Supplementary note: sequence edits to an antibody Fv directed at a DUF4373 domain-containing protein

The target is a DUF4373 domain-containing protein from Pseudomonadota.

Target sequence: MDEYNKNRKDIHILNGKLFYNIEIFGDYLAQREKYKSHKGLDAVHFYLVCKYGWLPSVARSLSFDDLNFLLAEEMHGWTLPPEAR

Starting antibody, heavy then light variable domain: VH: DVQLQESGPSLVKPSQTLSLTCSVTGDFSPWSQSSWIRKFPGNRLEYMGYVLFRDSRSYNPSLKSRISITRDTSKNQYYLDLNSVTTEDTATYYCANNPKLYWGQGTLVTVSA VL: DIVLTQSPATLSVTPGNSVSLSCRASQSVDQFLHWYQQKSHESPRLLIKYDDERASGIPSRFRGRGRGTRFRLSINSVETEDFGMYFCQQVNDLPMTFGGGTKLEIK

Predicted starting complex, target first:
Amino acid sequence: MDEYNKNRKDIHILNGKLFYNIEIFGDYLAQREKYKSHKGLDAVHFYLVCKYGWLPSVARSLSFDDLNFLLAEEMHGWTLPPEAR
Amino acid sequence: DVQLQESGPSLVKPSQTLSLTCSVTGDFSPWSQSSWIRKFPGNRLEYMGYVLFRDSRSYNPSLKSRISITRDTSKNQYYLDLNSVTTEDTATYYCANNPKLYWGQGTLVTVSA
Amino acid sequence: DIVLTQSPATLSVTPGNSVSLSCRASQSVDQFLHWYQQKSHESPRLLIKYDDERASGIPSRFRGRGRGTRFRLSINSVETEDFGMYFCQQVNDLPMTFGGGTKLEIK
């Protein structure tokens, strides 16, 4: 595999892992906040709605980069639970 | 906790611009929704609009051509400008929703000649 | 605009009795409905956020219930400090809107 395609492939793999981490962190948030009907990315969105007082559509329109930025401090030191590895 | 305080004139003449300031003390976040709401005589509440991060704004369509909401995060303040006021704009004005749905004390603005 | 219809417009109650206030939305607002109390010459005070979560410092006699288009605020064993105006607010769609209010007064 040439260097160009290797680098391009590695970036897609990294992005997939980062997205997976956000979804699992959403499950953690749902458990921590005791949400009844929210999990995964939906729990991330609901958490941000409650935290900042946004409309739900504002949260749902966030880019992946926005989500990583907003959650960076909260995810500091957090790691995937064993069942998600 | 967050505290909000409205300031500005209590009397404005028709056709003038109503300008109010909301001063925020406590944990002010540029990511929070910064809102203005008014209460008319007779207890009717109207959501006027908000400003968000990256200066994204949304206004009640009934006001869209007359209203501007802006903020200065370095001063922990946000502002309401309402142009071309009439006596029907007489109301108590509140700033709200920063960051845990707190409301300011409100300021009565009367529009009269 | 989503219209919120509160009923009754006025509710007279003897302290110690329980009441239920209604808020109906013209279309679904899911769980995105708040309840406020406003006494004369005061700012609105958040009671219930997102359908059923009590705001900080709100007594347990206040309970919210609902989803979609029908919401109720219950006040068990009304106390004298509970008299005043009650408003619902939907925070699902723009423009955010308020109900017309229910006045809770002493019988």

All structures and binding outcomes below are computational estimates drawn from predicted interfaces; none has been measured. Residues are numbered sequentially along each chain.

The first variant carries light-chain edit E53R, in CDR-L2. Our reading is a probable gain in predicted affinity, and the edit is carried into the working design. Light Glu53 has no lasting contact with the target, whereas Arg53 packs against target Tyr35 and Phe46. A plausible inference is that replacing an idle acidic side chain with a long basic one suits this edge of the site.

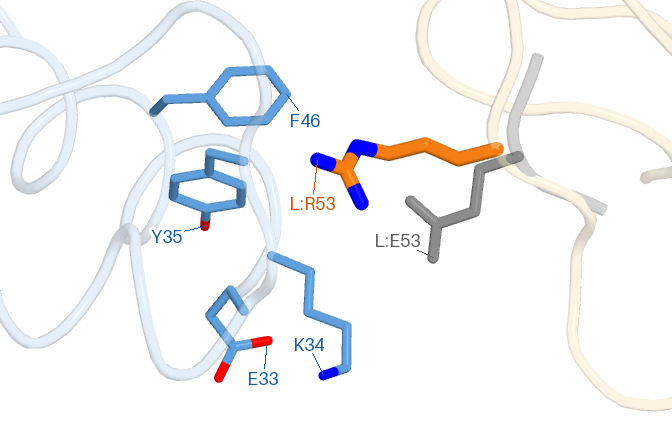
Light-chain edit E53R beside target Glu33, Lys34, Tyr35 and Phe46, with the old side chain in gray, the new one in orange and the target residues in blue. Throughout, dashed lines are the polar contacts of just the one model drawn; some don't hold up in repeat predictions, and the text doesn't count them.

The next variant joins two heavy-chain edits in CDR-H1, W31N/Q33R. Together they push predicted binding downward, and the working design stays as it was. Heavy Trp31 packs on target Tyr52, Trp54, Phe69 and Leu70; Asn31 keeps only the Tyr52 packing, adding a hydrogen bond there. Its backbone bond to Trp54 survives. Arg33 retains the backbone pairing with Tyr52 and gains a side-chain bond to the backbone of Gly53. The lost aromatic packing may outweigh these polar gains, but the pair does not separate the two edits.

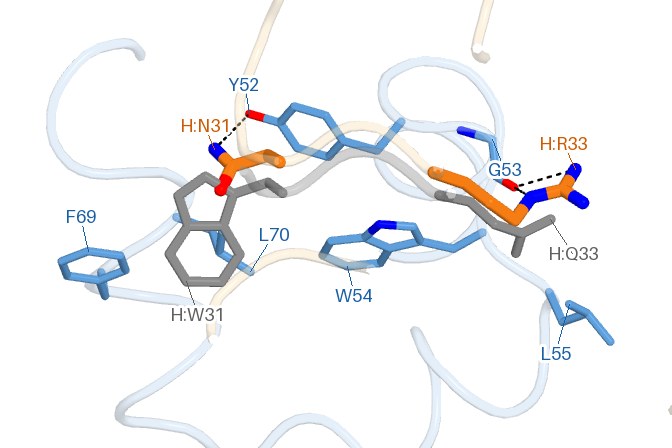
Heavy-chain edits W31N and Q33R beside target Tyr52, Gly53, Trp54, Leu55, Phe69 and Leu70.

Heavy-chain edit S29I, also in CDR-H1, will presumably show weaker predicted binding than the working design, so Ser29 stays. Ser29 only grazes target Tyr52, while Ile29 packs on it properly. Elsewhere, heavy Phe53 loses its packing on target Val58. The added hydrophobic contact does not translate into a predicted gain, and the contacts do not clearly say why.

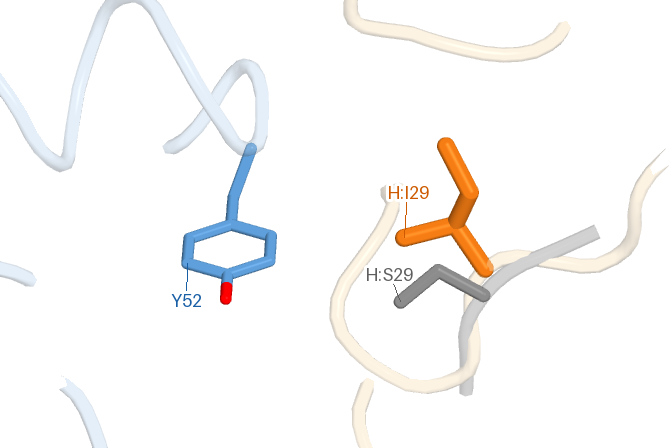
Heavy-chain edit S29I beside target Tyr52.

The following variant returns to light position 53 with R53Q. In the binder, this edit is likely on par with the working design by prediction, and Arg53 is kept. Arg53 packs on target Tyr35 and Phe46; Gln53 makes only slight contact with Phe46 and Cys50. The near-tie suggests that the position does not depend on a positive charge or on the full reach of arginine.

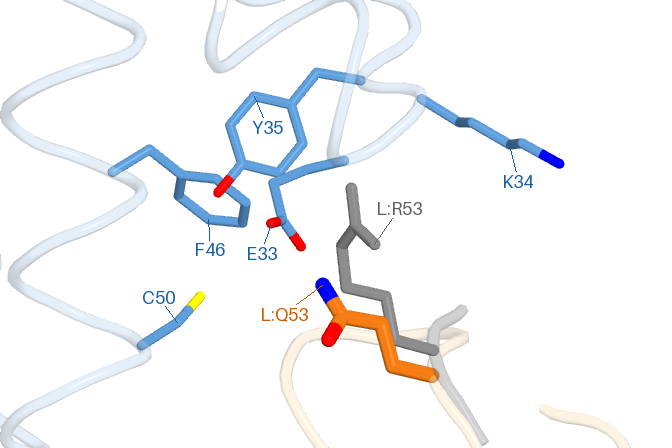
Light-chain edit R53Q beside target Glu33, Lys34, Tyr35, Phe46 and Cys50.

Three heavy-chain edits come next, W31N/Q33L in CDR-H1 and P99G in CDR-H3. Versus the working design, this variant is probably an equally good binder in the predictions, and none of the three is adopted. Asn31 again gives up the packing on target Trp54, Phe69 and Leu70. Leu33 packs on Gly53 and Trp54, and Gly99 trades Pro99's packing on Lys51 and Tyr52 for a backbone pairing with Tyr52. The side-chain bond from heavy Asn98 to the backbone of Gly53 also disappears, as do the packing of Tyr50 on Leu55 and of Phe53 on Val58. The new contacts may offset the losses, but the combination cannot show which edit helps.

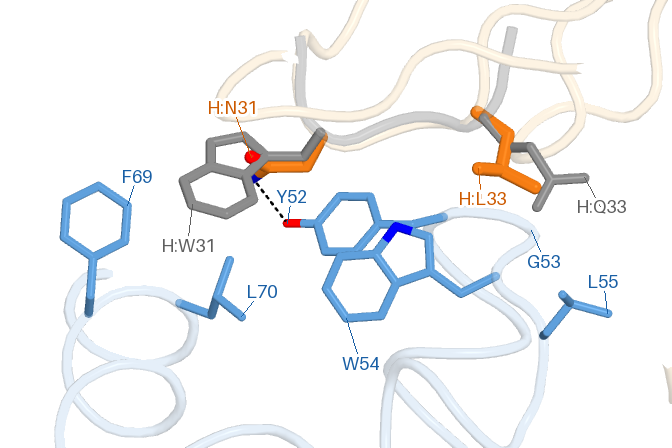
Heavy-chain edits W31N and Q33L beside target Tyr52, Gly53, Trp54, Leu55, Phe69 and Leu70.

Consider the light-chain pair Y50F/V91I, in CDR-L2 and CDR-L3, which tends to worsen predicted binding by a wide margin; both original residues stay. Light Tyr50 packs on target Phe46, Val49 and Cys50, and its side chain bonds to the backbone of Val49. Val91 makes only marginal contact with Leu55 and Pro56. The variant's placement is too uncertain for its new contacts to be read. Phenylalanine lacks the hydroxyl needed for Tyr50's hydrogen bond, a possible contributor, though V91I may matter too.

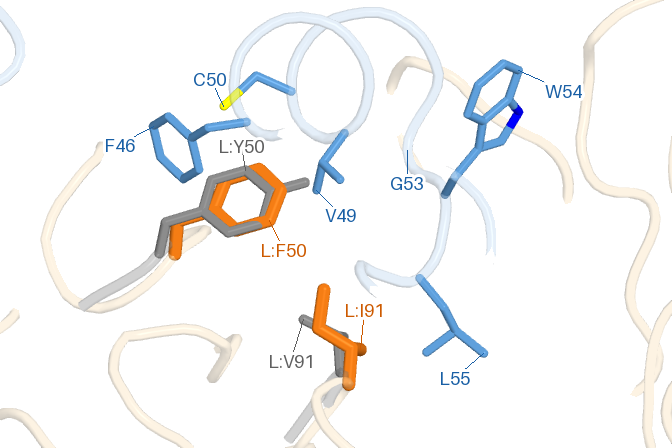
Light-chain edits Y50F and V91I beside target Phe46, Val49, Cys50, Gly53, Trp54 and Leu55.

Light-chain edits Q31N/F32Y alter neighboring residues in CDR-L1. Our reading is a probable loss in predicted affinity, and the working design is unchanged. Asn31 keeps Gln31's hydrogen bond to target His38 but not its packing on Phe46. Tyr32 preserves Phe32's packing on Phe46 and Pro56. Light Asp52 gains a salt bridge with target Lys36, while light Arg53 loses Phe46 and heavy Asn98 loses its bond to the backbone of Gly53. The shorter Asn31 side chain may contribute to the loss, but its effect is not isolated.

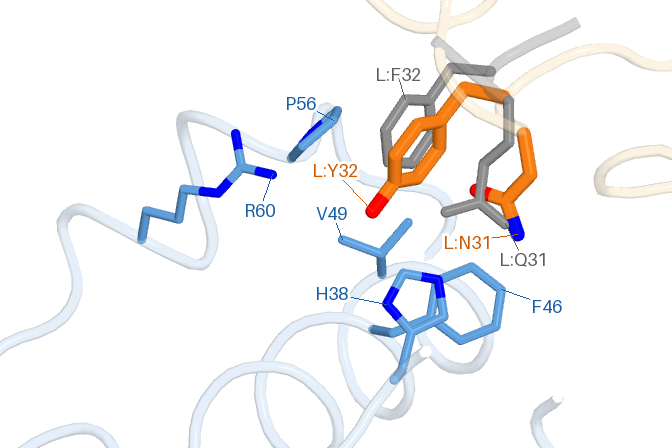
Light-chain edits Q31N and F32Y beside target His38, Phe46, Val49, Pro56 and Arg60.

Heavy-chain edit W31G tests position 31 alone. It pushes predicted binding far downward, and Trp31 remains. Gly31 keeps the backbone bond to target Trp54 but loses all the packing on Tyr52, Trp54, Phe69 and Leu70. Heavy Phe53 picks up Leu70 but drops Val58, and heavy Tyr50 loses Leu55. The likeliest inference is that removing the whole side chain strips away too much hydrophobic contact.

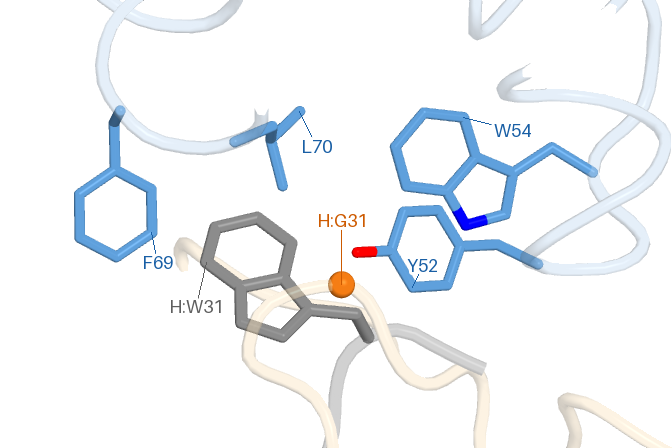
Heavy-chain edit W31G beside target Tyr52, Trp54, Phe69 and Leu70.

The next variant combines heavy-chain W31F/Y50W with light-chain D93T. It will presumably show much weaker predicted binding than the working design, which retains all three original residues. Before the change, Trp31 provides its broad aromatic packing, Tyr50 packs on target Leu55, and light Asp93 only brushes Leu55. The new arrangement is not predicted reliably enough to assign contacts, so neither a cause nor a culprit can be named.

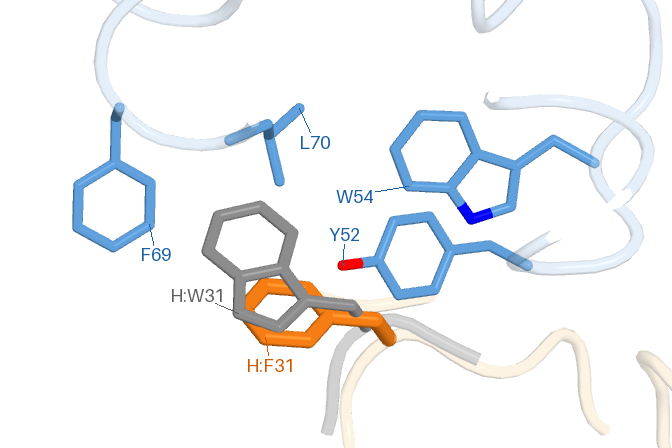
Heavy-chain edit W31F beside target Tyr52, Trp54, Phe69 and Leu70.

Heavy-chain edit R54N, in CDR-H2, is made alone. In the binder it is likely poorer than the working design by prediction, so Arg54 stays. Arg54 forms a salt bridge with target Asp66; Asn54 makes no lasting contact. Heavy Phe53 also loses Val58. Losing the positive charge opposite an acidic residue is a reasonable explanation.

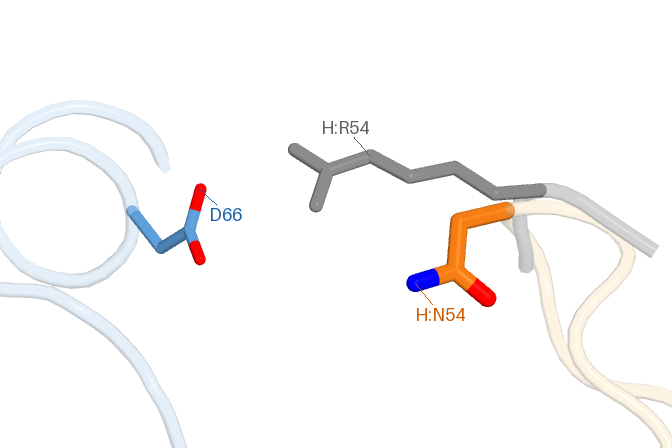
Heavy-chain edit R54N beside target Asp66.

Heavy-chain S32A/R54Q is then combined with light-chain F32V. Versus the working design, this variant is probably much the weaker binder in the predictions, and nothing is carried forward. The original heavy Ser32 only skims target Tyr52, Arg54 pairs with Asp66, and light Phe32 packs on Phe46 and Pro56. No trustworthy new placement emerges. Loss of arginine's charge and phenylalanine's aromatic bulk could both contribute, but their shares are unknown.

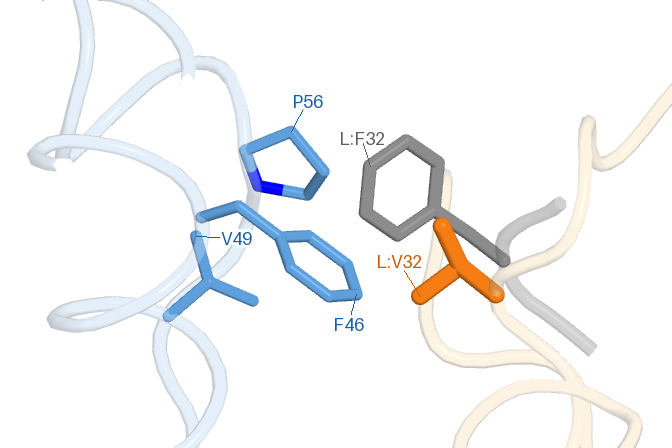
Light-chain edit F32V beside target Phe46, Val49 and Pro56.

Consider light-chain D30E/Q31E/D93E, with two edits in CDR-L1 and one in CDR-L3, which tends to improve predicted binding. All three enter the working design. Asp30 has no lasting contact, while Glu30 forms a salt bridge with target Arg60. Glu31 keeps the hydrogen bond to His38 and the packing on Phe46, and now packs on His38 too. Glu93, like Asp93, barely reaches Leu55. Light Asp52 also gains its salt bridge with Lys36. The added charge pairing plausibly helps, though no single edit can take the credit.

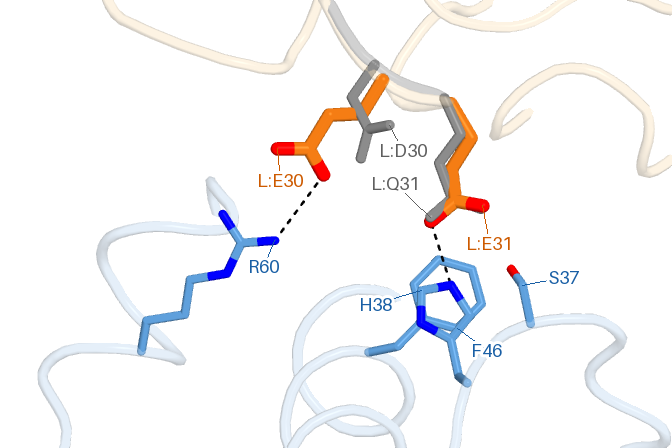
Light-chain edits D30E and Q31E beside target Ser37, His38, Phe46 and Arg60.

Light-chain edits E31V/Y50D follow. Our reading is a probable loss in predicted affinity, and Glu31 and Tyr50 are retained. Val31 loses every lasting contact of Glu31, and Asp50 merely touches target Pro56 where Tyr50 packs on Phe46, Val49 and Cys50 and bonds to the backbone of Val49. The whole binder shifts: heavy Gln33 exchanges its backbone pairing with Tyr52 for contacts with Leu55, heavy Tyr50 moves from Leu55 to Val58, and heavy Trp31 loses Trp54. Losing the aromatic ring and the polar contacts may destabilize the original placement, but the edits are not separated.

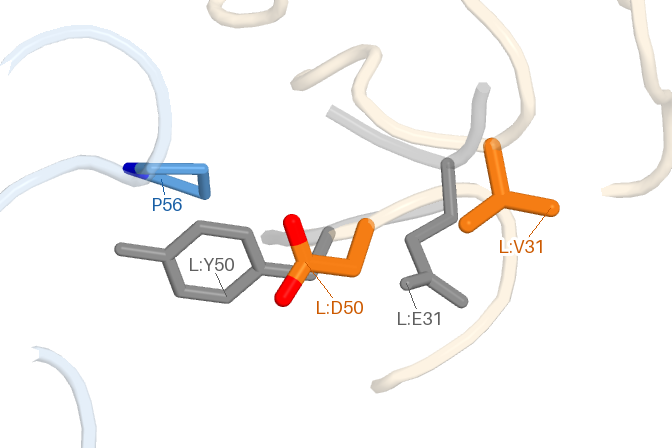
Light-chain edits E31V and Y50D beside target Pro56, with the old binder laid onto the new pose.

Heavy-chain R54P and light-chain E30G are tried together. They push predicted binding far downward, and both original residues stay. Pro54 loses the salt bridge with target Asp66, and Gly30 loses the one with Arg60. Heavy Leu52 gains packing on Trp54, but heavy Phe53 loses it there, and heavy Gln33 loses its backbone pairing with Tyr52. Removing two charged partners at once is a plausible cause.

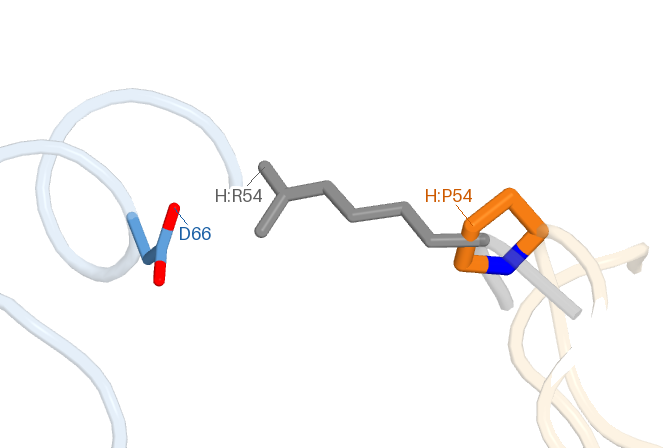
Heavy-chain edit R54P beside target Asp66.

Heavy-chain edits S32I/R54N will presumably show weaker predicted binding than the working design, which remains unchanged. Ile32 loses even Ser32's slight touch on target Tyr52, and Asn54 again lacks the salt bridge with Asp66. Heavy Gln33's backbone pairing with Tyr52 and light Asp52's salt bridge with Lys36 also vanish. The loss of Arg54's charge may suffice; any effect of S32I is unresolved.

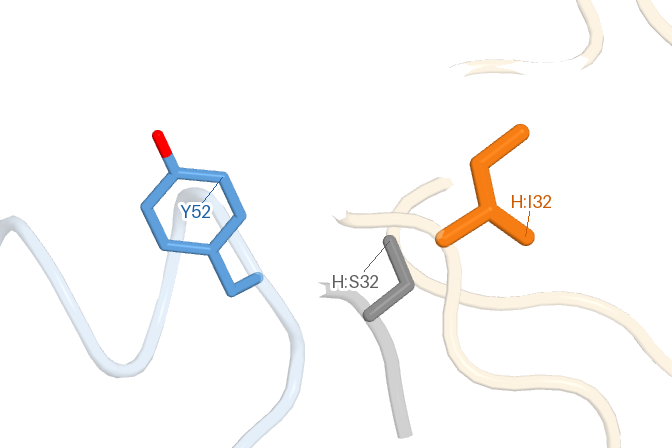
Heavy-chain edit S32I beside target Tyr52.

The next variant places heavy-chain Y50P/S56K in CDR-H2. In the binder, the pair is likely better than the working design by prediction, and both edits are carried forward. Pro50 loses Tyr50's packing on target Leu55, although neighboring heavy Val51 now packs there. Lys56, like Ser56, has no lasting contact. Heavy Trp31 keeps Tyr52 but loses Phe69 and both its packing on and backbone bond to Trp54. The contacts do not explain the gain, nor show which edit supplies it.

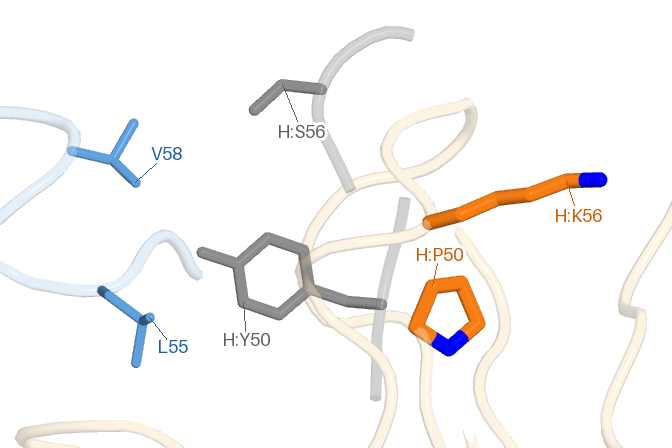
Heavy-chain edits Y50P and S56K beside target Leu55 and Val58.

Heavy-chain edit N98T, in CDR-H3, is tested alone. Versus the working design, it is probably an equally good binder in the predictions, and Asn98 is kept. Asn98's side chain bonds to the backbone of target Tyr52 and Gly53 and packs on Gly53; Thr98 keeps only the packing. Heavy Val51 also loses Leu55. These losses would suggest a cost, but none is predicted.

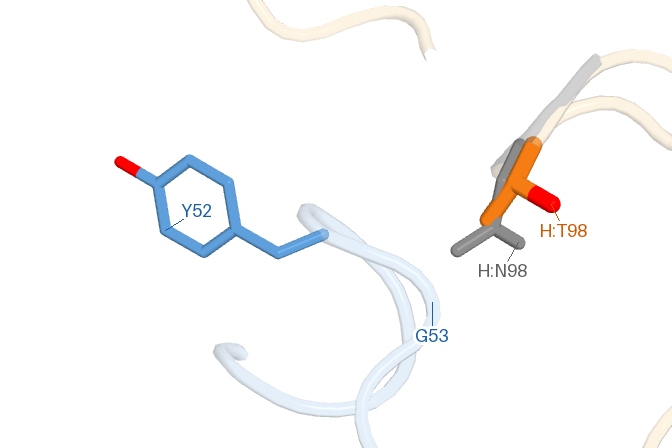
Heavy-chain edit N98T beside target Tyr52 and Gly53.

Finally, consider heavy-chain W31N/Q33L/N98T, which tends to worsen predicted binding; none of the three is adopted. Asn31 keeps packing on target Tyr52 and adds a backbone bond to Trp54. Leu33 gains a backbone pairing with Tyr52 and packing on Gly53. Thr98, however, makes only faint contact with Tyr52 and Gly53, while heavy Val51 loses Leu55 and heavy Leu52 loses Val58. The lost hydrophobic contacts may outweigh the gains, with no one edit clearly responsible.

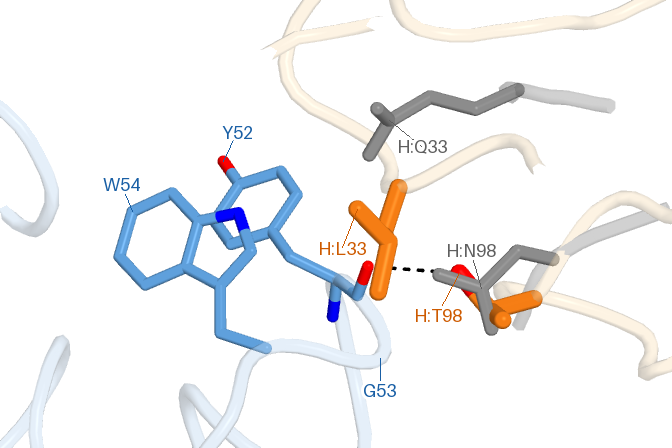
Heavy-chain edits Q33L and N98T beside target Tyr52, Gly53 and Trp54.

The overall best is therefore the working design with light-chain D30E/Q31E/E53R/D93E and heavy-chain Y50P/S56K, predicted to bind far better than the starting antibody.

Final antibody, heavy then light variable domain: VH: DVQLQESGPSLVKPSQTLSLTCSVTGDFSPWSQSSWIRKFPGNRLEYMGPVLFRDKRSYNPSLKSRISITRDTSKNQYYLDLNSVTTEDTATYYCANNPKLYWGQGTLVTVSA VL: DIVLTQSPATLSVTPGNSVSLSCRASQSVEEFLHWYQQKSHESPRLLIKYDDRRASGIPSRFRGRGRGTRFRLSINSVETEDFGMYFCQQVNELPMTFGGGTKLEIK

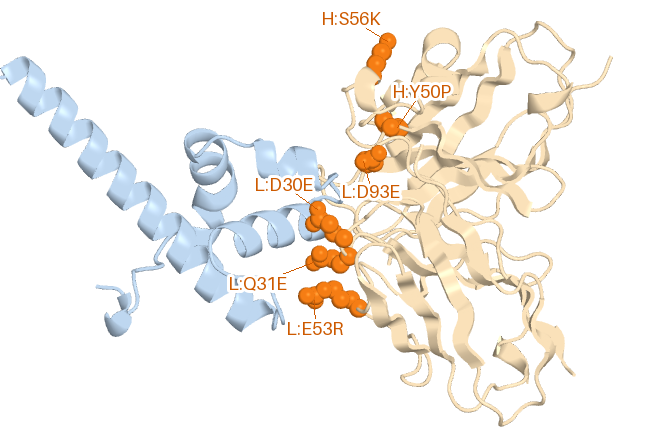
The whole final complex, with the target in pale blue, the binder in pale orange and the side chains that differ from the start shown as orange spheres.

Taken together, the predictions favor a binder that covers the target's hydrophobic surface and pairs with the charges around it. On the light chain, aromatic residues at 32 and 50 pack around target Phe46, Val49 and nearby residues; every variant altering either position fares worse, though always alongside another edit. Glutamate at 30 and 31 suits Arg60 and His38, and Asp52 can pair with Lys36, but the benefit of each is not isolated. At 53, arginine improves on glutamate and glutamine does about as well, so the acidic residue is the one to avoid.

On the heavy chain, position 31 should not be stripped to glycine. Tryptophan is the safe choice, while asparagine's results depend on its companions. Arginine at 54 is favored while it pairs with Asp66: asparagine alone is worse, and every other replacement fares poorly in combination. That salt bridge is absent from the main contacts of the final design, however, so its importance there is less certain. Position 98 tolerates threonine in place of asparagine, and isoleucine at 29 is best avoided. Proline at 50 with lysine at 56 is favored as a pair, for reasons the contacts leave open. More contact alone is not a reliable guide; what the predictions reward is keeping the aromatic and charged anchors while adjusting the residues around them.